The target is a bacterial CoA-binding domain-containing protein: MQTETSSFIAILGISDNEDRYSYKAYKKLLENGYKNLIGITPKNISLPAIETVKTLAEIKKPIHTLTIYLSHDKLDDLTESIIKLSPKRIIFNPGTENEKLIKKVTSHNIEIIRGCTLVLLSTDQF

The starting binder was a nanobody, numbered here sequentially along its chain: EVQLVESGGGLVQAGGSLRLSCAASGFTDDIYFDGWYRQAPGKQRVVVASIMGDGFTVYANSVKGRFTISRDNAKNTVYLQMNSLKPEDTAVYYCARILDGRDSDYESWGQGTQVTVSS

Folding the sequences together gives this model.
Amino acid sequence: MQTETSSFIAILGISDNEDRYSYKAYKKLLENGYKNLIGITPKNISLPAIETVKTLAEIKKPIHTLTIYLSHDKLDDLTESIIKLSPKRIIFNPGTENEKLIKKVTSHNIEIIRGCTLVLLSTDQF
Amino acid sequence: EVQLVESGGGLVQAGGSLRLSCAASGFTDDIYFDGWYRQAPGKQRVVVASIMGDGFTVYANSVKGRFTISRDNAKNTVYLQMNSLKPEDTAVYYCARILDGRDSDYESWGQGTQVTVSS
Repeated sequence: MQTETSSFIAILGISDNEDRYSYKAYKKLLENGYKNLIGITPKNISLPAIETVKTLAEIKKPIHTLTIYLSHDKLDDLTESIIKLSPKRIIFNPGTENEKLIKKVTSHNIEIIRGCTLVLLSTDQF
Repeated sequence: EVQLVESGGGLVQAGGSLRLSCAASGFTDDIYFDGWYRQAPGKQRVVVASIMGDGFTVYANSVKGRFTISRDNAKNTVYLQMNSLKPEDTAVYYCARILDGRDSDYESWGQGTQVTVSS
């Protein structure tokens, strides 16, 4: 069952580099009608139709889906921020799986998906 | 660098079956994403089946129930079993492997294998 297009979607590790999967996911989300996008990056970037913040704590909207594009080793320091954000679900894209984080978010009733956001969007299963 | 070679394509009548193989070289110990994509004449390349790092599979709605993706780690090979083939399945089929879901430089593609389904 597809996520409602009015849902807020957060992209952890958004990039303005077109070769990055986080950029491709942002474009594909827009193509699929998701207009409530928030990107998280420490860098100063500007992209059309997406709000960018430097930390998870700056997000004030209720997030349905958090899709992760940071390497698994960078997620340890973000665990508490992710729990506090309390998204309905988290997508761990390939290479981003962090087993300690997965165990903790599951104990807080956050759904997890180990999968590719682009494939989920392309197959209407996002 | 991972190299991928597809095989098993061919001409088959509607209702028939084919098994595509994707042999990978350049072995790695990491868990990776594997996918089968297809490109029909005049169309964009689209994903039809994928197998995630933990073995979870995702299928395009048009092939669900007819196609099965699987992975044989001992042979470093990914398969696509295609049953109940239809003329609309006619396409060049490509396998892809993603080692890191953050950067497209870590994706590898095969050169493709033709599948033609006659009515």

The site spanned target Asn17 to Lys24, the loop at Pro94 and Gly95, and the stretch from Ile113 to Gln125. The binder's CDR3 lay against target Arg20 and Tyr21, while CDR2 and part of CDR1 covered the surface around target Val119. All structures were generated by a model, and the effects on binding were computed from them rather than measured.

## Mutant 1: position 104

The replacement p.Ser104Glu changed a CDR3 serine that hydrogen-bonded to the backbone of target Asp19 and rested against Tyr21. The mutant was predicted to bind far worse than the start. It could not be placed reliably on the target, but a longer, acidic side chain may fit poorly so close to target Asp19.

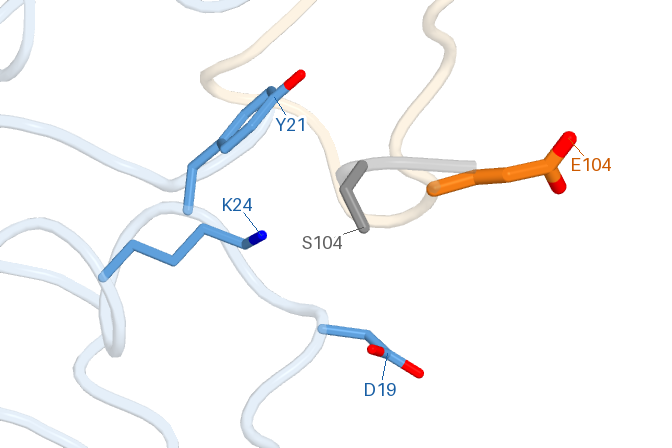
The p.Ser104Glu mutant laid onto the starting pose, with the old side chain gray, the new one orange, and target Asp19, Tyr21 and Lys24 blue. Throughout, dashed lines are the polar contacts of just the one model drawn; some don't hold up in repeat predictions, and the text doesn't count them.

## Mutant 2: positions 31 and 59

This mutant combined p.Ile31Pro in CDR1 with p.Tyr59His in CDR2. Ile31 had no consistent partner, and Tyr59 made a backbone hydrogen bond to target Gln125. The pair outperformed the start in silico and became the running best.

His59 kept that bond, and Pro31 also lacked a consistent partner. Elsewhere, binder Ser50 met target Val119, and framework Asn61 bonded to the backbone of target Thr123. The binder may have settled differently, though neither replacement can be credited alone.

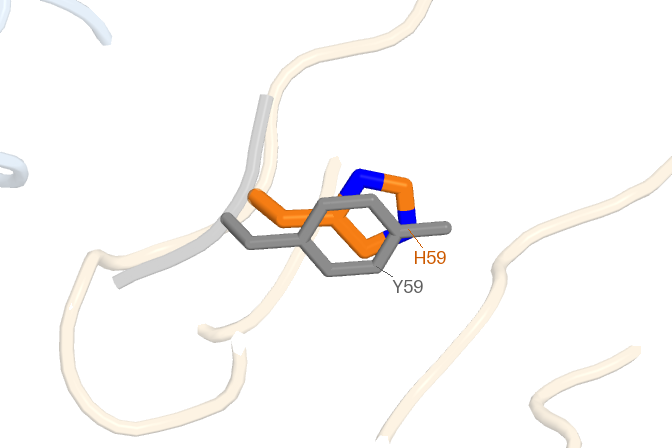
Close-up of p.Tyr59His, with no target residue near enough to be drawn.

## Mutant 3: position 100

In CDR3, p.Asp100Phe replaced an aspartate that only grazed target Tyr21. A large predicted gain followed, and the replacement was carried forward.

Phe100 lay against both target Tyr21 and Pro94, whose rings probably suit an aromatic neighbour better than a carboxylate that is costly to bury. Binder Pro31 reached target Gly95, Met52 reached target Cys116, and Gly101 gained a backbone hydrogen bond to target Arg20. Binder Tyr32 and Val47 lost contacts.

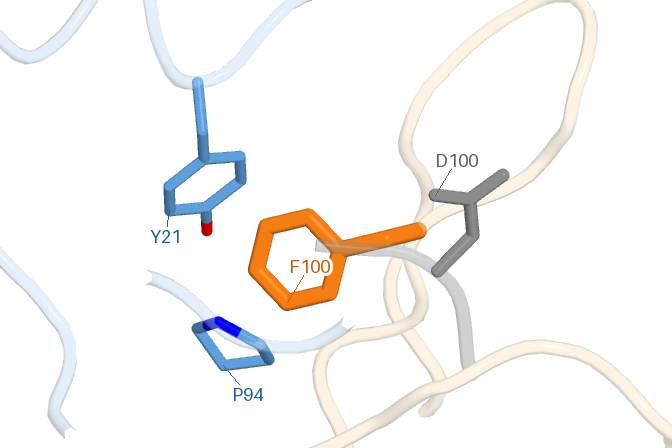
The replacement p.Asp100Phe with target Tyr21 and Pro94.

## Mutant 4: positions 102 and 107

The CDR3 replacements p.Arg102Pro and p.Glu107Asp came together. In the running best, Arg102 made a backbone hydrogen bond to target Arg20, while Glu107 hydrogen-bonded to target Tyr21 and formed a salt bridge with Lys24. The mutant underperformed in silico.

Pro102 preserved the backbone bond, but Asp107 held neither partner. The shorter acid plausibly could not reach, although a cost from the proline cannot be excluded.

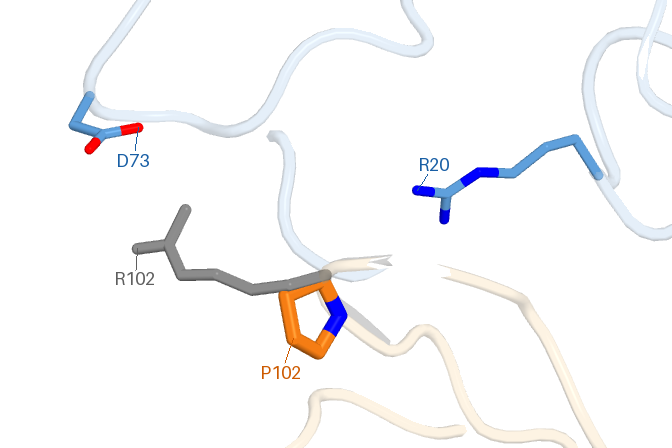
The replacement p.Arg102Pro with target Arg20 and Asp73.

## Mutant 5: positions 31 and 104

Here p.Pro31His accompanied p.Ser104Asn. Pro31 sat against target Gly95, and Ser104 by now only brushed target Asp19 and Arg20. Predicted binding was far worse than for the running best.

His31 still met Gly95, and Asn104 lightly touched Arg20. Among other shifts, binder Met52 moved from target Cys116 to Pro94. The contacts do not explain so large a loss; reduced CDR1 rigidity or extra bulk at 104 could have contributed.

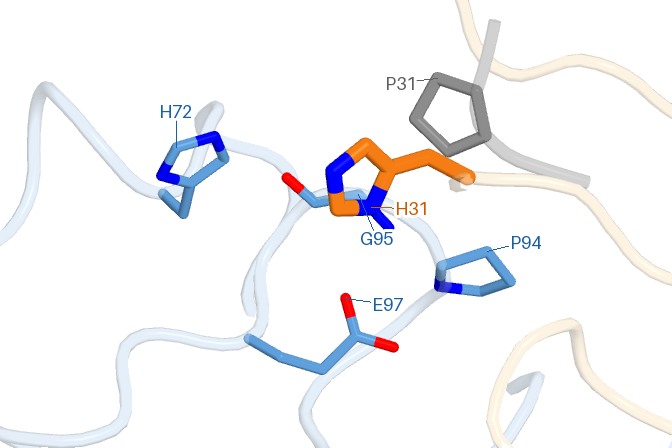
The replacement p.Pro31His with target His72, Pro94, Gly95 and Glu97.

## Mutant 6: position 58

The replacement p.Val58Phe enlarged a CDR2 residue nestled against target Val119 and Thr123. The result was a large predicted loss.

Phe58 contacted target Gly115, Val119 and Leu120 but not Thr123, and binder Asp103 lost its backbone hydrogen bond to target Arg20. The ring was probably too bulky for this helical surface and may have shifted the binder enough to disturb CDR3.

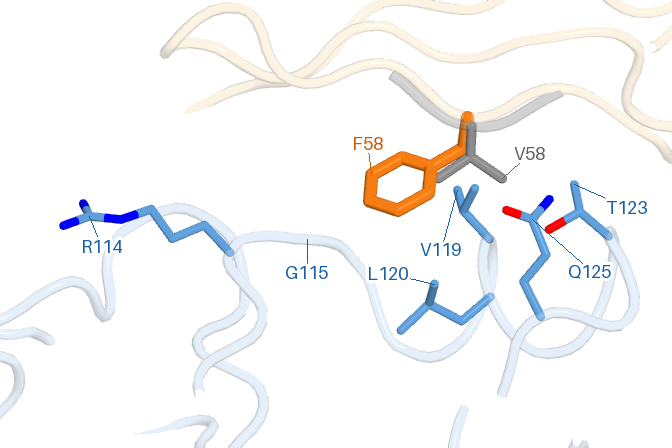
The replacement p.Val58Phe among target Gly115, Val119, Leu120 and Thr123.

## Mutant 7: position 100

With p.Phe100Met, a flexible chain replaced the ring that bridged target Tyr21 and Pro94. This mutant was predicted to bind worse than the running best.

Met100 retained only Tyr21, and binder Asp54 came near the similarly charged target Glu97. New contacts by binder Met52 and Phe56 did not compensate. Hydrophobicity alone seemed insufficient at 100 without a shape that spanned both partners.

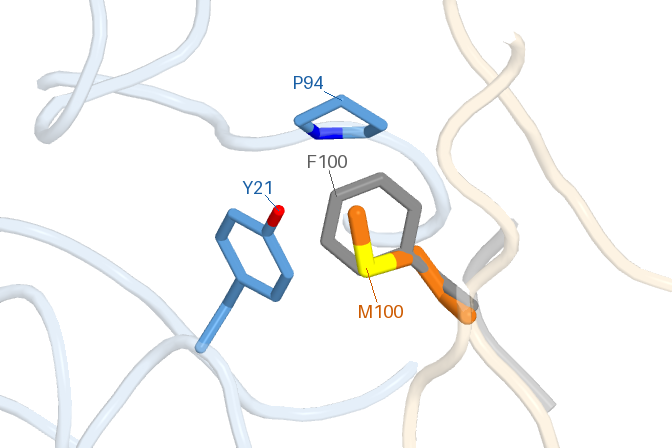
The replacement p.Phe100Met with target Tyr21 and Pro94.

## Mutant 8: positions 50 and 100

This mutant paired p.Ser50Arg in CDR2 with p.Phe100Ile. Ser50 adjoined target Val119, and Phe100 covered target Tyr21 and Pro94. It underperformed the running best in silico by a wide margin.

No dependable model of the complex emerged. A long, charged arginine beside a nonpolar valine could be responsible, as could the missing ring at 100, and the two effects cannot be separated.

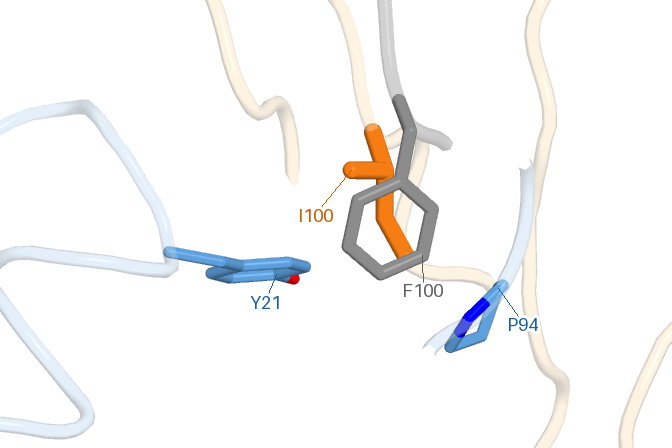
The replacement p.Phe100Ile with target Tyr21 and Pro94.

## Mutant 9: position 56

In CDR2, p.Phe56Leu removed a ring that lay over target Ile113 and Gly115. The outcome was a predicted loss.

Leu56 touched target Arg114 instead. A flat ring probably covers the exposed backbone at a glycine better than a branched side chain can.

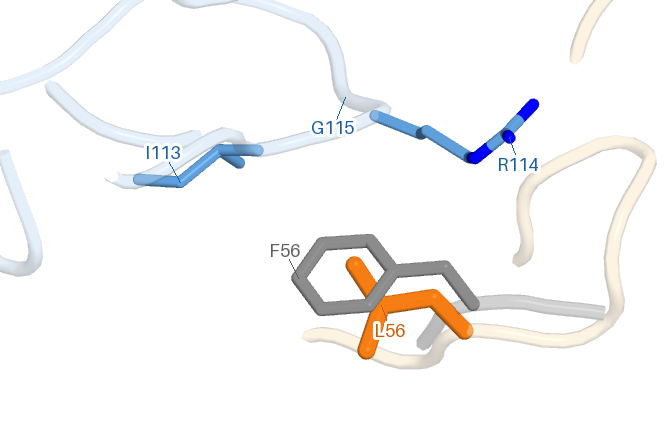
The replacement p.Phe56Leu with target Ile113, Arg114 and Gly115.

## Mutant 10: position 103

The replacement p.Asp103Met altered a CDR3 residue joined to target Arg20 by a backbone hydrogen bond. The mutant was predicted to bind much worse.

Met103 lost the bond and made only glancing contact with target Asn17 and Arg20. Aspartate may both support the loop's shape and complement the arginine's charge, as their salt bridge in the starting design suggested.

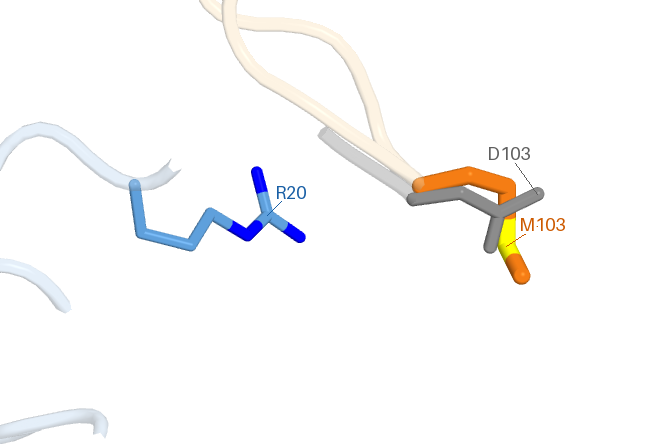
The replacement p.Asp103Met with target Arg20.

## Mutant 11: position 53

With p.Gly53Arg, a long basic side chain entered a CDR2 position that had no lasting contact with the target. The mutant outperformed the running best in silico and took its place.

Arg53 found no lasting partner either, so the contacts leave the gain unexplained. An effect on loop conformation or overall charge is possible.

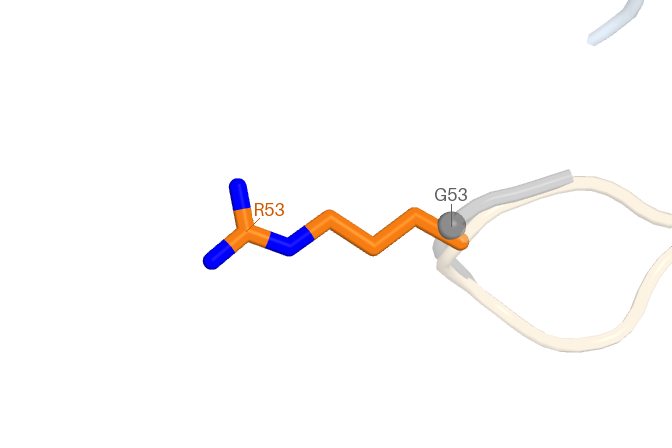
Close-up of p.Gly53Arg, with no target residue near enough to be drawn.

## Mutant 12: positions 100 and 102

The replacements p.Phe100Val and p.Arg102Glu changed the ring spanning target Tyr21 and Pro94 and a residue with a backbone bond to target Arg20. Together they brought a large predicted loss.

Val100 reached only Pro94, and Glu102 merely skimmed Arg20, although binder Phe56, Val58 and Asp103 picked up contacts. Valine was probably too short to bridge the two rings, and the charge reversal may also have unsettled the loop.

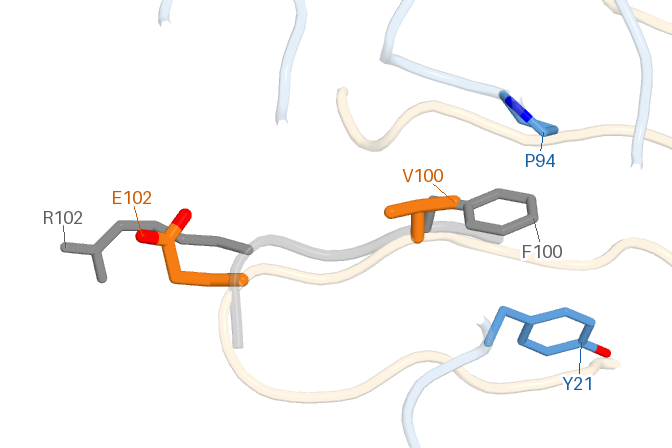
The replacements p.Phe100Val and p.Arg102Glu with target Tyr21 and Pro94.

## Mutant 13: position 98

In CDR3, p.Ile98Tyr replaced an isoleucine that leaned on target Tyr21. In silico, the mutant underperformed heavily.

Tyr98 still met Tyr21, but binder Glu107 lost its hydrogen bond to that residue. Binder Asp105 and Tyr106 formed new backbone bonds with target Asp19 and Tyr21, respectively. The larger side chain seems to have pushed CDR3 into a less favorable arrangement.

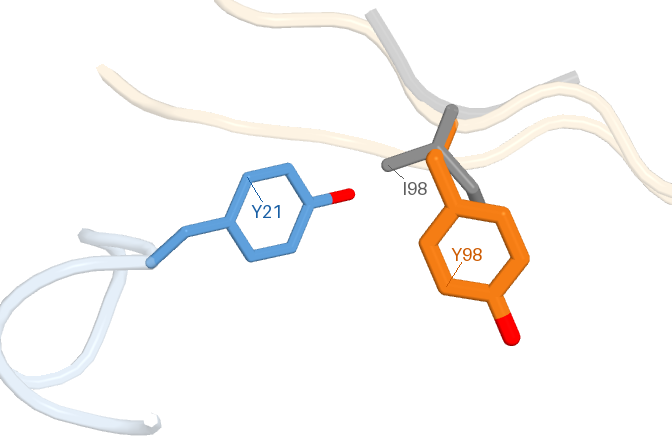
The replacement p.Ile98Tyr with target Tyr21.

## Mutant 14: position 101

The replacement p.Gly101Trp changed a CDR3 glycine whose backbone bonded to target Arg20. Predicted binding fell far below that of the running best.

Trp101 contacted target Tyr69, Leu70, Ser71, Gly95 and Thr96 but gave up the Arg20 bond. In CDR2, Met52, Phe56 and Val58 lost target Cys116, Ile113 and Thr123, respectively, while other contacts formed. Accommodating the indole probably displaced the binder at a cost the added surface could not repay.

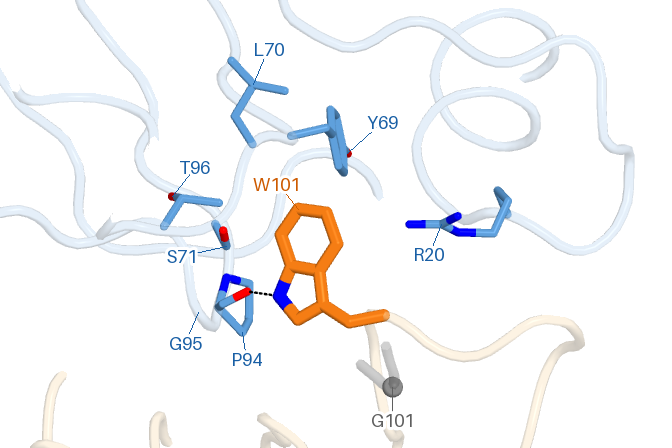
The replacement p.Gly101Trp with target Arg20, Tyr69 to Ser71, and Pro94 to Thr96.

## Mutant 15: position 104

With p.Ser104Ala, the hydroxyl was removed from a serine in light contact with target Asp19 and Arg20. Predicted binding was essentially unchanged, and the running best kept serine.

Ala104 still brushed Arg20. Set beside the glutamate and asparagine mutants, this suggested that small size mattered more here than the hydroxyl.

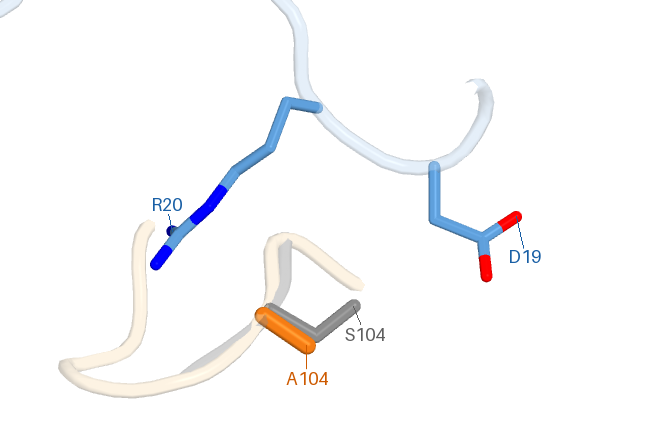
The replacement p.Ser104Ala with target Asp19 and Arg20.

## The best design and the target's preferences

The best design overall was mutant 11: EVQLVESGGGLVQAGGSLRLSCAASGFTDDPYFDGWYRQAPGKQRVVVASIMRDGFTVHANSVKGRFTISRDNAKNTVYLQMNSLKPEDTAVYYCARILFGRDSDYESWGQGTQVTVSS

It carried p.Ile31Pro, p.Gly53Arg, p.Tyr59His and p.Asp100Phe, had a confidently modelled interface, and was predicted to bind far better than the start.

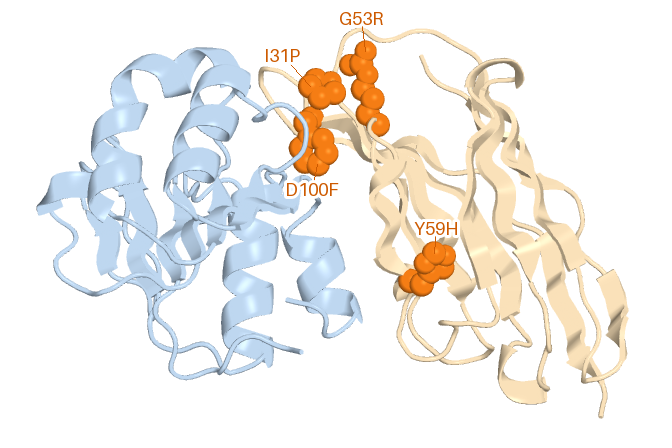
The whole final complex, with the target pale blue, the binder pale orange, and side chains that differ from the start as orange spheres.

In CDR3, the predictions favor an aromatic ring at 100 that spans target Tyr21 and Pro94, with a compact aliphatic residue at 98. They also favor a loop whose backbone at 101 to 103 engages target Arg20, with glycine at 101, aspartate at 103 and a small residue at 104. Binder Asp105 and Glu107 supplied acidic partners for target Arg20 and Lys24, although neither was varied alone.

Along target Ile113 to Thr123, the predictions favor a flat ring at binder position 56 and a small hydrophobic residue at 58, supported by Phe33, Ser50 and Met52. Arg53 and the Pro31 and His59 pair are worth keeping, though their roles remain unclear. The changes to avoid are added bulk at 58, 98, 101 or 104, loss of the rings at 56 and 100, and new contacts that come at the expense of the hydrogen bonds to target Arg20 and Tyr21.